Swapping residues in a minibinder for a PHP domain protein

The target is a PHP domain protein from Methanoregula.

Target sequence: MSRTGNEELDLWKFDMHVHSVYSGDSLNEPGMIADSFRKSGVLPIVCDHNTTAGSAAVSHDLRKIDPQIPEILAEEIMTRQGEVVGLFLSEMVPAYLDIRETMAIIHGQGGLVLFPHPFCSWRGSRLWEEYISEIIRGIDIVEGFNGRVIHAGENAAAREFAGRYDKPISVGSDSHRPQDLGRYWLELEPFSTPKELMKALRAGTVRYPVLERFPEEE

Starting binder: SLYEEIREKFKKTDNPAQKQNIVLKKIMEYGEEELKEPIRQVIKKEDLSPSLLKQLKIILKNIE

Backbone model:
């Protein structure tokens, strides 16, 4: 049977921002998240609020489905200046530290800093703006599309910010409900390490279907 | 009181990370100053896991 699109490019679909019940405000049970991957082929990166437990549980279930899937421990970490996501963590990062200290801890574990929904107005203040010159070097990835950003232009602003500082962009649903699982993704060459992810994000083969459908809606 | 609201929400979960998130959400809603005394009361009065106690002390230190 012939496949179309990314079959010829050997790309995997990733949703780089998913919440499980371990966040407390999400309805997504680990089994539902794994089941969504089985049905849609969209690989979730679970980054629950201030814990790695959800990413650990879901990663275990995903690897039962396909052992080639990388084990990625992740956490959306509240800092005193805003949220950051740690990817490829070896252990939980404490909440509510200074953002510079948090980023140093993530990098000290060999992880990457993903800067989520930087211009989302409904999520609270943007205290990080005062510190941009001090933190920009510590940001590895900027979330260029967040599925819970509701005001026009805020995702586009995130992409303009990423471009200004030469940062690759990610796509995340920020799913808290099962109906939002598998809706949004980017397409990347397979990776298993932080360096491979950064290479994949900067490769000419990266695809952003969500941006191809909605370029003027932001 | 904010302490009583936190105590009531703590009853609905055994997960230390979710309990920490309850406190952090209250800080986001009411501000650091309003949460100083409620957090002190939680630390003093509630039966907290060692990990949660450590985290709440870190939070309190950073907002004091």
């Amino acid at each position: 049977m012939s496949r179309t699109g990314n079959e010829e490019l050997d790309l995997w679909k990733f949703d780089m921002h998913v919440h499980s019940v371990y966040s407390g405000d999400s309805l997504n049970e680990p089994g539902m998240i794994a089941d969504s991957f089985r049905k849609s082929g969209v690989l979730p990166i679970v980054c629950d609020h201030n814990t790695t437990a959800g990413s650990a549980a879901v990663s275990h279930d995903l690897r039962k489905i396909d052992p080639q899937i990388p084990e990625i421990l992740a956490e959306e970490i509240m800092t005193r200046q805003g949220e950051v996501v740690g990817l490829f963590l070896s252990e939980m990062v404490p909440a509510y530290l200074d953002i510079r200290e948090t980023m140093a801890i993530i990098h000290g574990q060999g992880g990457l800093v993903l800067f989520p929904h930087p211009f989302c107005s409904w999520r609270g203040s943007r205290l990080w703006e005062e510190y941009i010159s001090e933190i920009i070097r510590g940001i590895d990835i900027v979330e260029g599309f967040n599925g819970r950003v509701i005001h026009a232009g805020e995702n586009a602003a995130a992409r303009e910010f990423a471009g200004r500082y030469d940062k690759p962009i990610s796509v995340g649903s920020d799913s808290h409900r099962p109906q939002d699982l598998g809706r949004y993704w980017l397409e990347l060459e397979p990776f298993s390490t932080p360096k491979e992810l950064m290479k994949a994000l900067r490769a000419g083969t990266v695809r952003y279907p969500v941006l191809e459908r909605f370029p003027e809606e932001e | 009181s904010l302490y009583e609201e936190i105590r009531e929400k703590f009853k609905k979960t055994d997960n230390p990370a979710q309990k920490q998130n309850i406190v952090l959400k209250k800080i986001m809603e009411y501000g650091e100053e309003e949460l100083k005394e409620p957090i002190r009361q939680v630390i003093k009065k509630e039966d907290l896991s060692p990990s949660l106690l450590k985290q709440l002390k870190i939070i309190l230190k950073n907002i004091e």

Every structure and binding outcome here is a prediction; nothing has been measured.

Problem: What does A17Y/Q20N/E32R do to the starting binder, our first parent?

Solution: Predicted binding is greatly reduced, and the variant cannot be placed reliably. In the parent, A17 rests against target T51, Q20 grazes the target, and E32 forms a salt bridge with target R80. Crowding at T51 or repulsion from R80 could be responsible.

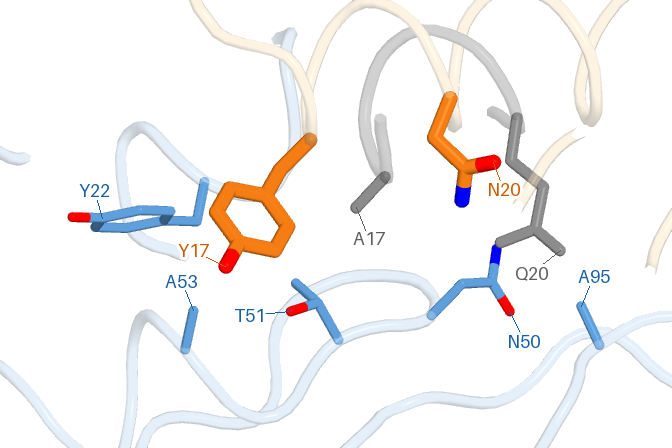
A17Y/Q20N near target N50, T51 and A95, with old side chains gray, new ones orange and target residues blue. Dashes in these pictures mark polar contacts in a single prediction; some don't hold up in repeat predictions, and the text doesn't count them.

Problem: How does Q18N/E32S compare with the parent?

Solution: Predicted binding is essentially unchanged, so the parent stays. Binder position 18 moves its hydrogen bond from the backbone of target V21 to that of G24. S32 gives up the bonds to target R80 and Y96, and binder N62 loses its bond to the Y96 backbone. These links appear dispensable in this combination.

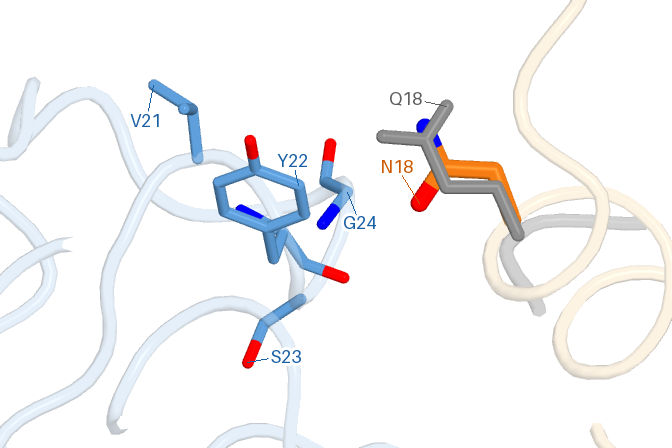
Q18N beside target V21 and G24.

Problem: What follows from L24D?

Solution: Predicted affinity decreases sharply, with no dependable binding geometry. Binder L24, on helix 2, lies against target M78 and Y96. Aspartate is costly to withdraw from water and probably suits these nonpolar surfaces badly.

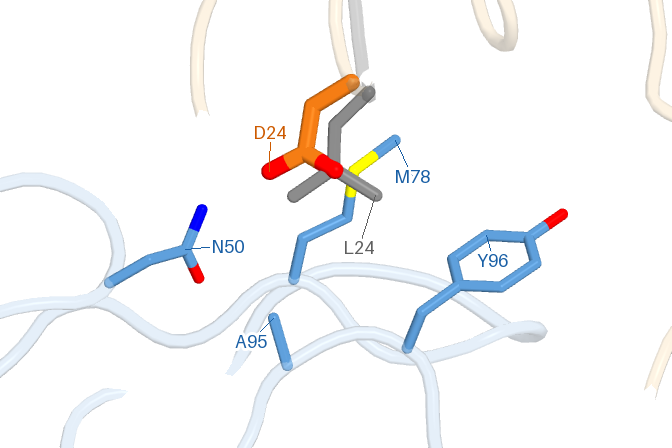
L24D overlaid on the parent's pose, near target M78 and Y96.

Problem: And L24R/I58H/I59Q?

Solution: This is a far poorer predicted binder, of uncertain placement. The parent's L24 and I59 both contact target Y96, while I58 skims target A95 and L97. Making all three polar plausibly dismantles a hydrophobic patch.

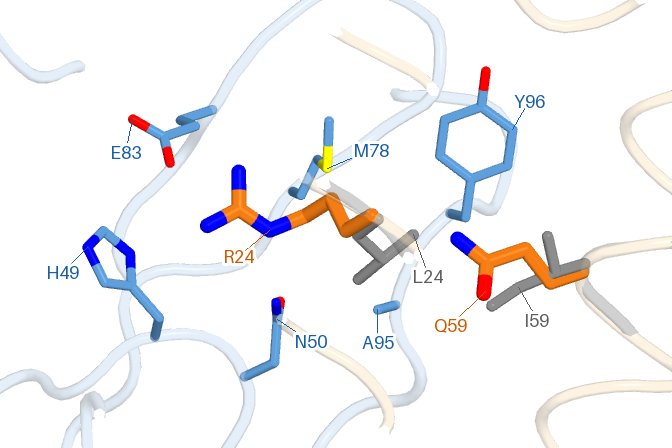
L24R/I59Q overlaid on the parent's pose, near target M78, A95 and Y96.

Problem: What should we expect of I59L/I63T?

Solution: The predicted effect is strongly negative, and no trustworthy complex emerges. Both isoleucines sit on binder helix 4 against target Y96. Leucine changes the branching and threonine adds a hydroxyl, so either might disturb the fit around that ring.

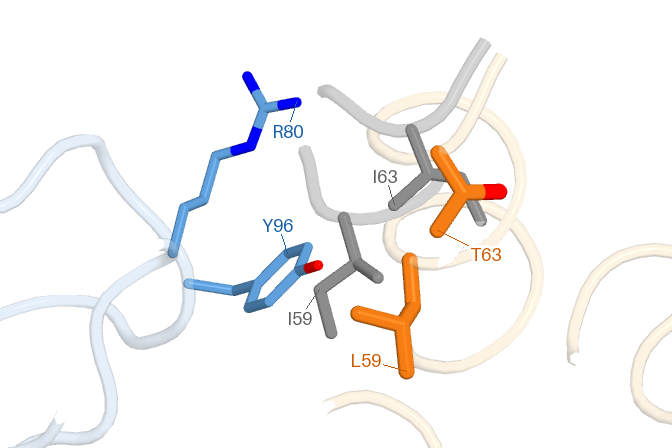
I59L/I63T beside target R80 and Y96.

Problem: How does N21L/M28L/E32Q fare?

Solution: It is predicted to impair binding severely, leaving the arrangement unresolved. Binder N21 hydrogen-bonds to target N50 and the H49 backbone, which a leucine side chain cannot do. The other swaps reshape a contact with target M78 and remove the charge facing R80, so the cause may be shared.

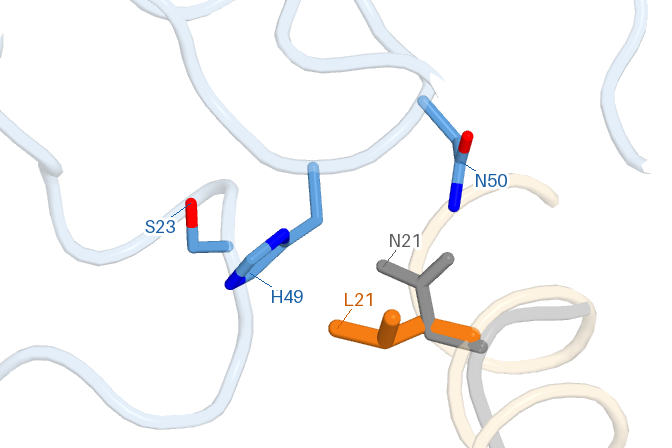
N21L near target S23, H49 and N50.

Problem: What happens with N62Q?

Solution: Predicted binding is improved, and this becomes the parent. Binder Q62 keeps the contact with target R80, including a hydrogen bond from its own backbone. It loses the bond to the target's Y96 backbone but settles against Y96 and L97. The extra methylene seems to buy packing worth more than that bond.

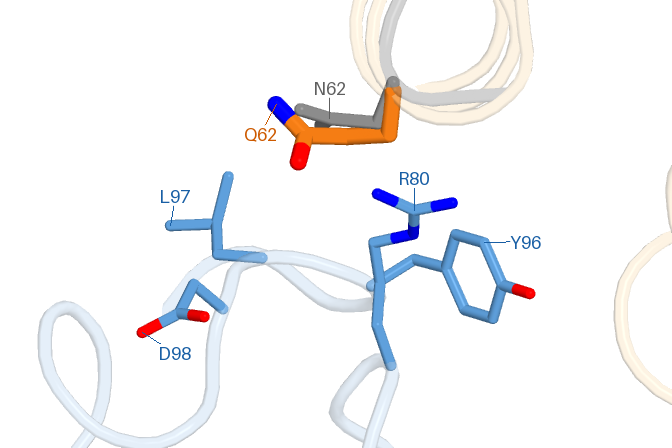
N62Q among target R80, Y96 and L97.

Problem: Where does A17T/Q18E/L24M take us?

Solution: Predicted affinity decreases greatly. Binder T17 still meets target T51, M24 adds contact with target A95, and Q55 gains a bond to the A95 backbone. E18, however, loses the bond to target V21. Its new charge may be unwelcome, but the contacts do not clearly explain so large a drop.

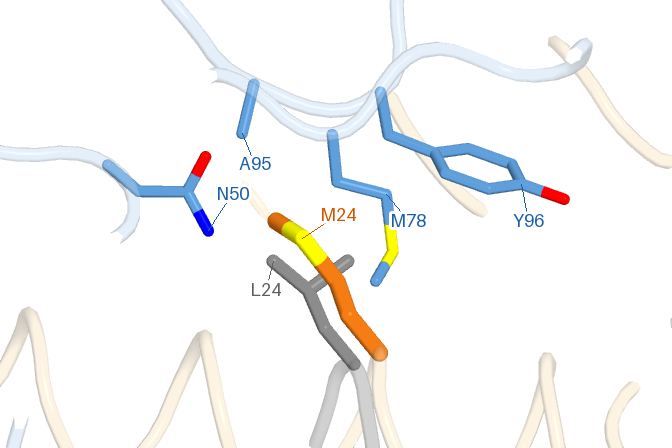
L24M beside target M78, A95 and Y96.

Problem: What about L24F/E32D?

Solution: Predicted binding is much reduced, without a credible docked structure. Phenylalanine may be too bulky for leucine's place against target M78 and Y96, and aspartate may fall short of target R80. This trial cannot separate the two.

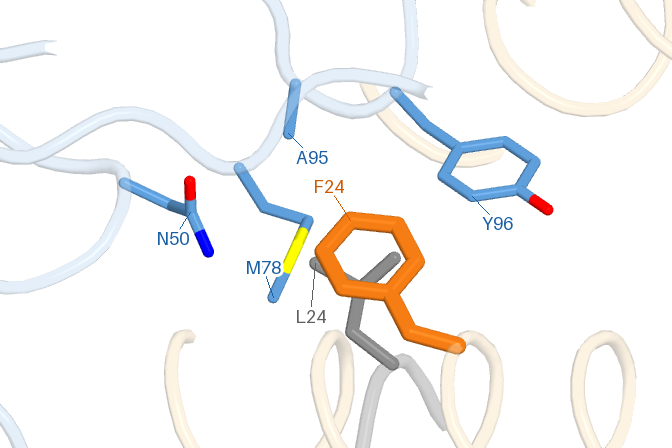
L24F near target M78 and Y96.

Problem: What is the effect of Q18V/S49P?

Solution: Predicted affinity increases, and both swaps pass into the parent. Binder V18 drops the bond to target V21 but stays against G24, while binder N21 gains a bond to the target's S23 backbone and contact with H49. Binder position 49 makes no lasting target contact before or after, though proline might stiffen its loop. Neither swap can claim the gain alone.

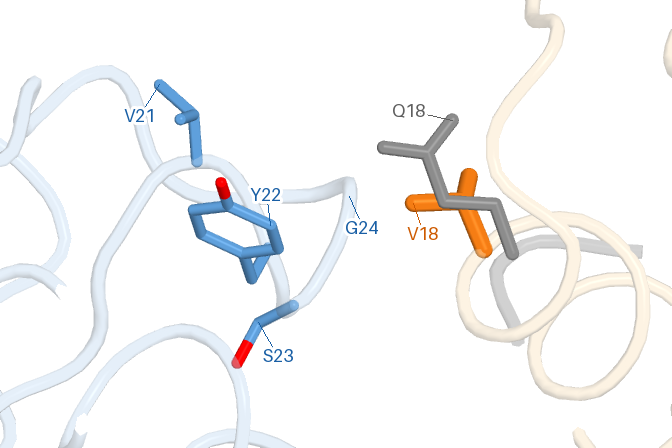
Q18V beside target V21, S23 and G24.

Problem: How does K25E/Q62L compare?

Solution: It is a much poorer predicted binder. The salt bridge from binder K25 to target D25 gives way to neighboring negative charges, which probably repel. Binder L62 keeps its backbone bond to target R80 and its contact with Y96, but no longer nestles against R80 or L97.

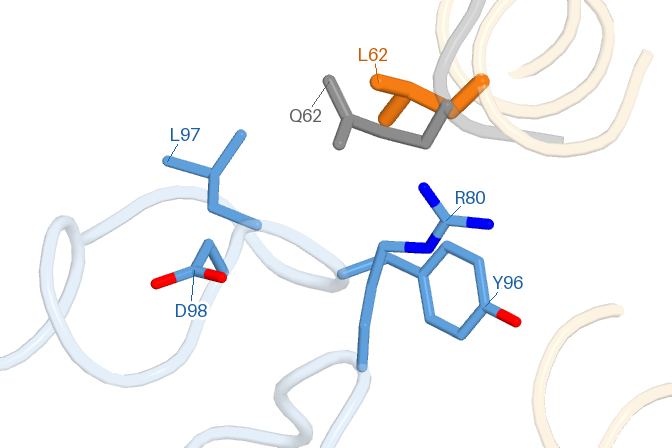
Q62L among target R80, Y96 and L97.

Problem: What comes of Q20W/N21H/I59D?

Solution: The predicted effect is heavily negative, and the binding mode is uncertain. A bulky ring replaces the peripheral Q20, histidine replaces the asparagine bonded to target S23, H49 and N50, and a charge replaces the isoleucine against target Y96. Any of these could be disruptive.

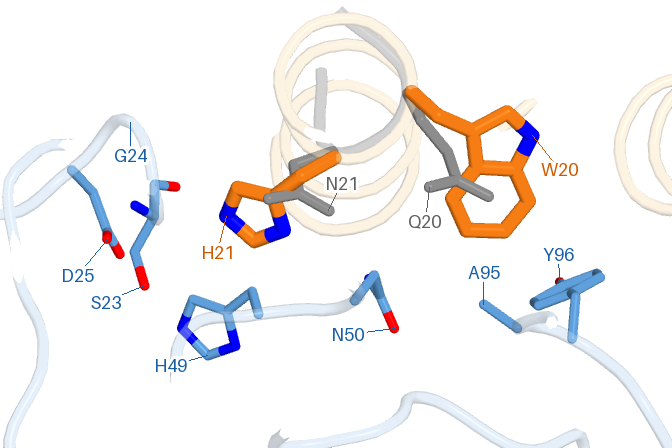
Q20W/N21H near target S23, H49, N50 and A95.

Problem: What does N21Q do on its own?

Solution: Predicted binding is reduced. Binder Q21 still contacts target H49 and bonds to N50, but loses the bonds to the S23 and H49 backbones. The amide is the same, so asparagine's shorter reach is probably what fits this site.

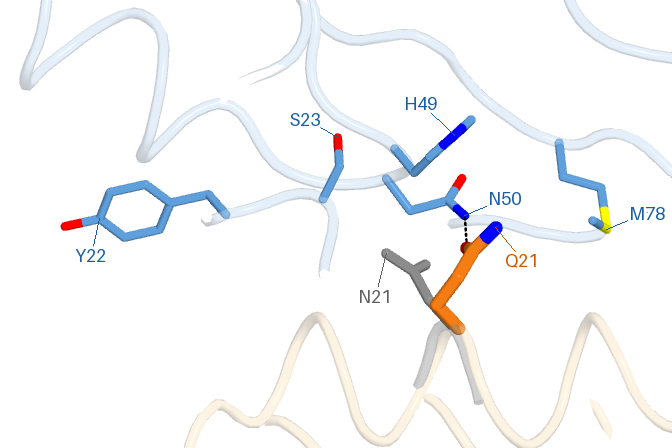
N21Q beside target S23, H49 and N50.

Problem: And Q55I?

Solution: Predicted affinity decreases steeply. Binder Q55 only brushes target M92, and I55 finds no consistent partner. Elsewhere, binder A17 parts from target T51, and Q62 loses its packing against target R80 and Y96. That suggests a shift of the whole binder, which the faint local contact does not explain.

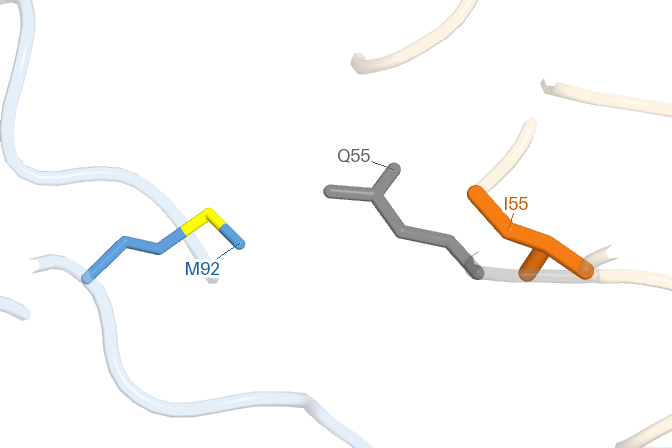
Q55I near target M92.

Problem: How does E32G fare?

Solution: It is predicted to impair binding. Glycine loses the salt bridge to target R80 and the hydrogen bond to Y96, scarcely reaching that residue. Since serine was tolerated here alongside Q18N, glycine's tendency to loosen a helix may also matter.

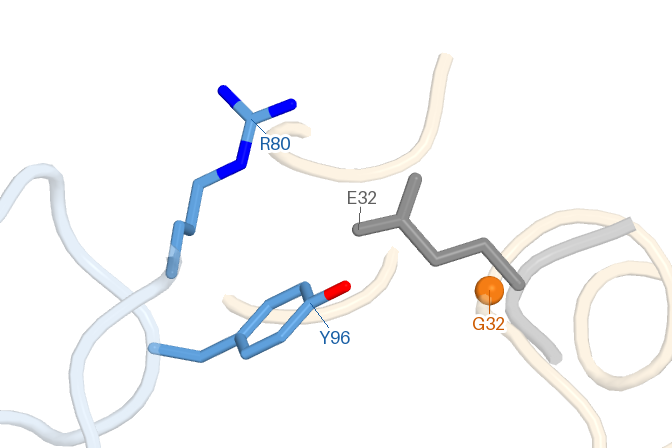
E32G beside target R80 and Y96.

Problem: What should we expect of Q20N/E32Y?

Solution: Predicted binding is greatly reduced. Binder N20 remains peripheral, and Y32 leans on target Y96 without glutamate's polar links. Binder L24 and Q55 gain contacts, but Q62 loses its bond to target R80 and I63 leaves Y96. The larger ring may displace helix 4, although Q20N could contribute.

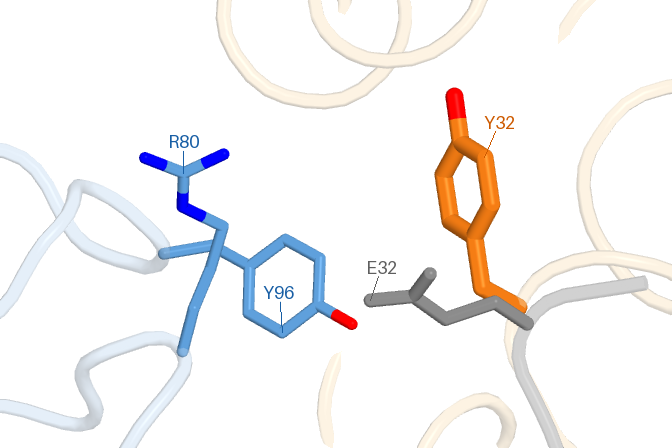
E32Y beside target R80 and Y96.

Problem: What follows from N15K/Q20V/I63A?

Solution: This is a better predicted binder and becomes the parent. Binder K15, in a loop, lies against target Y22, which asparagine hardly reached; lysine's long aliphatic stem may suit the ring. V20 stays marginal and A63 gives up target Y96, while binder Q55 and I58 gain contacts with target M92 and P94, respectively. The credit belongs to the set.

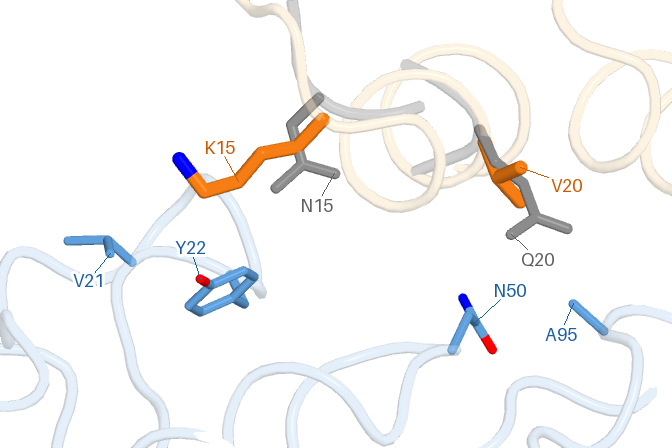
N15K/Q20V near target Y22, N50 and A95.

Problem: What happens with I59V?

Solution: Predicted binding is about unchanged, and the parent keeps I59. Valine still meets target Y96, so a smaller branched side chain seems sufficient. Binder M28 loses target M78, while Q55 moves from target M92 to P94 and A95, changes that may offset one another.

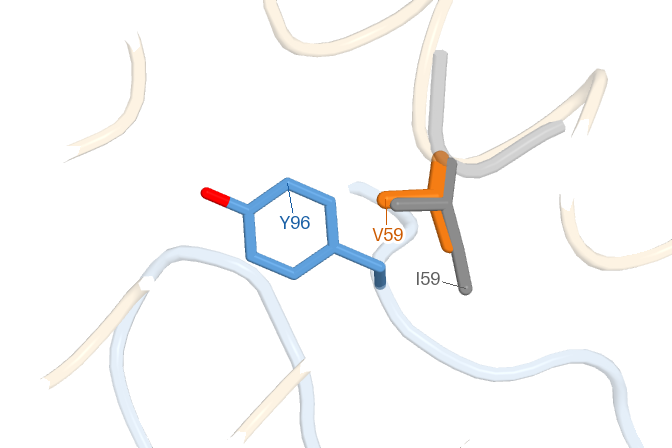
I59V beside target Y96.

The best design carries N15K/Q18V/Q20V/S49P/N62Q/I63A and is a far better predicted binder than the start.

Its sequence: SLYEEIREKFKKTDKPAVKVNIVLKKIMEYGEEELKEPIRQVIKKEDLPPSLLKQLKIILKQAE

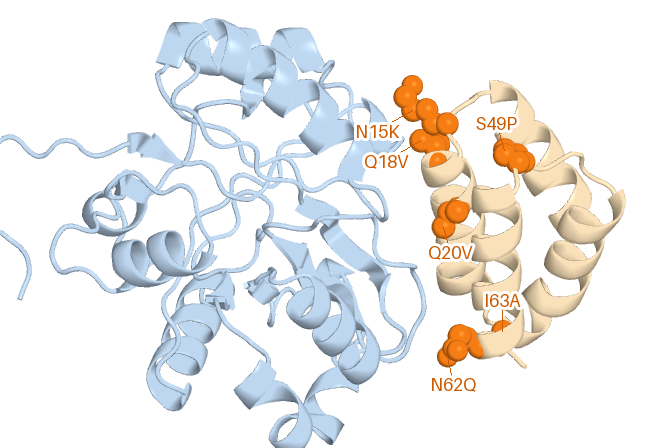
The final complex, with the target pale blue, the binder pale orange and side chains that differ from the start as orange spheres.

What, then, does this target want? The predictions favor a nonpolar surface around its M78 and Y96, supplied by binder L24, I27, M28 and I59, with I58 against target P94 and L97. Leucine is the preferred residue among those tried at 24, while 59 accepts isoleucine or valine.

Around that patch, they favor polar side chains of particular lengths: asparagine at 21 for target S23, H49 and N50, glutamate at 32 for target R80 and Y96, glutamine at 55 near target M92, and glutamine at 62 along target R80, Y96 and L97. Binder K15, A17 and V18 cover target Y22, T51 and G24, though none was tested alone.

The predictions argue against aspartate at 24, a longer amide at 21, glycine at 32 and isoleucine at 55. Less directly, from combined swaps, they also discourage other charged or aromatic residues at 24, polar residues at 59, and a negative charge facing target D25.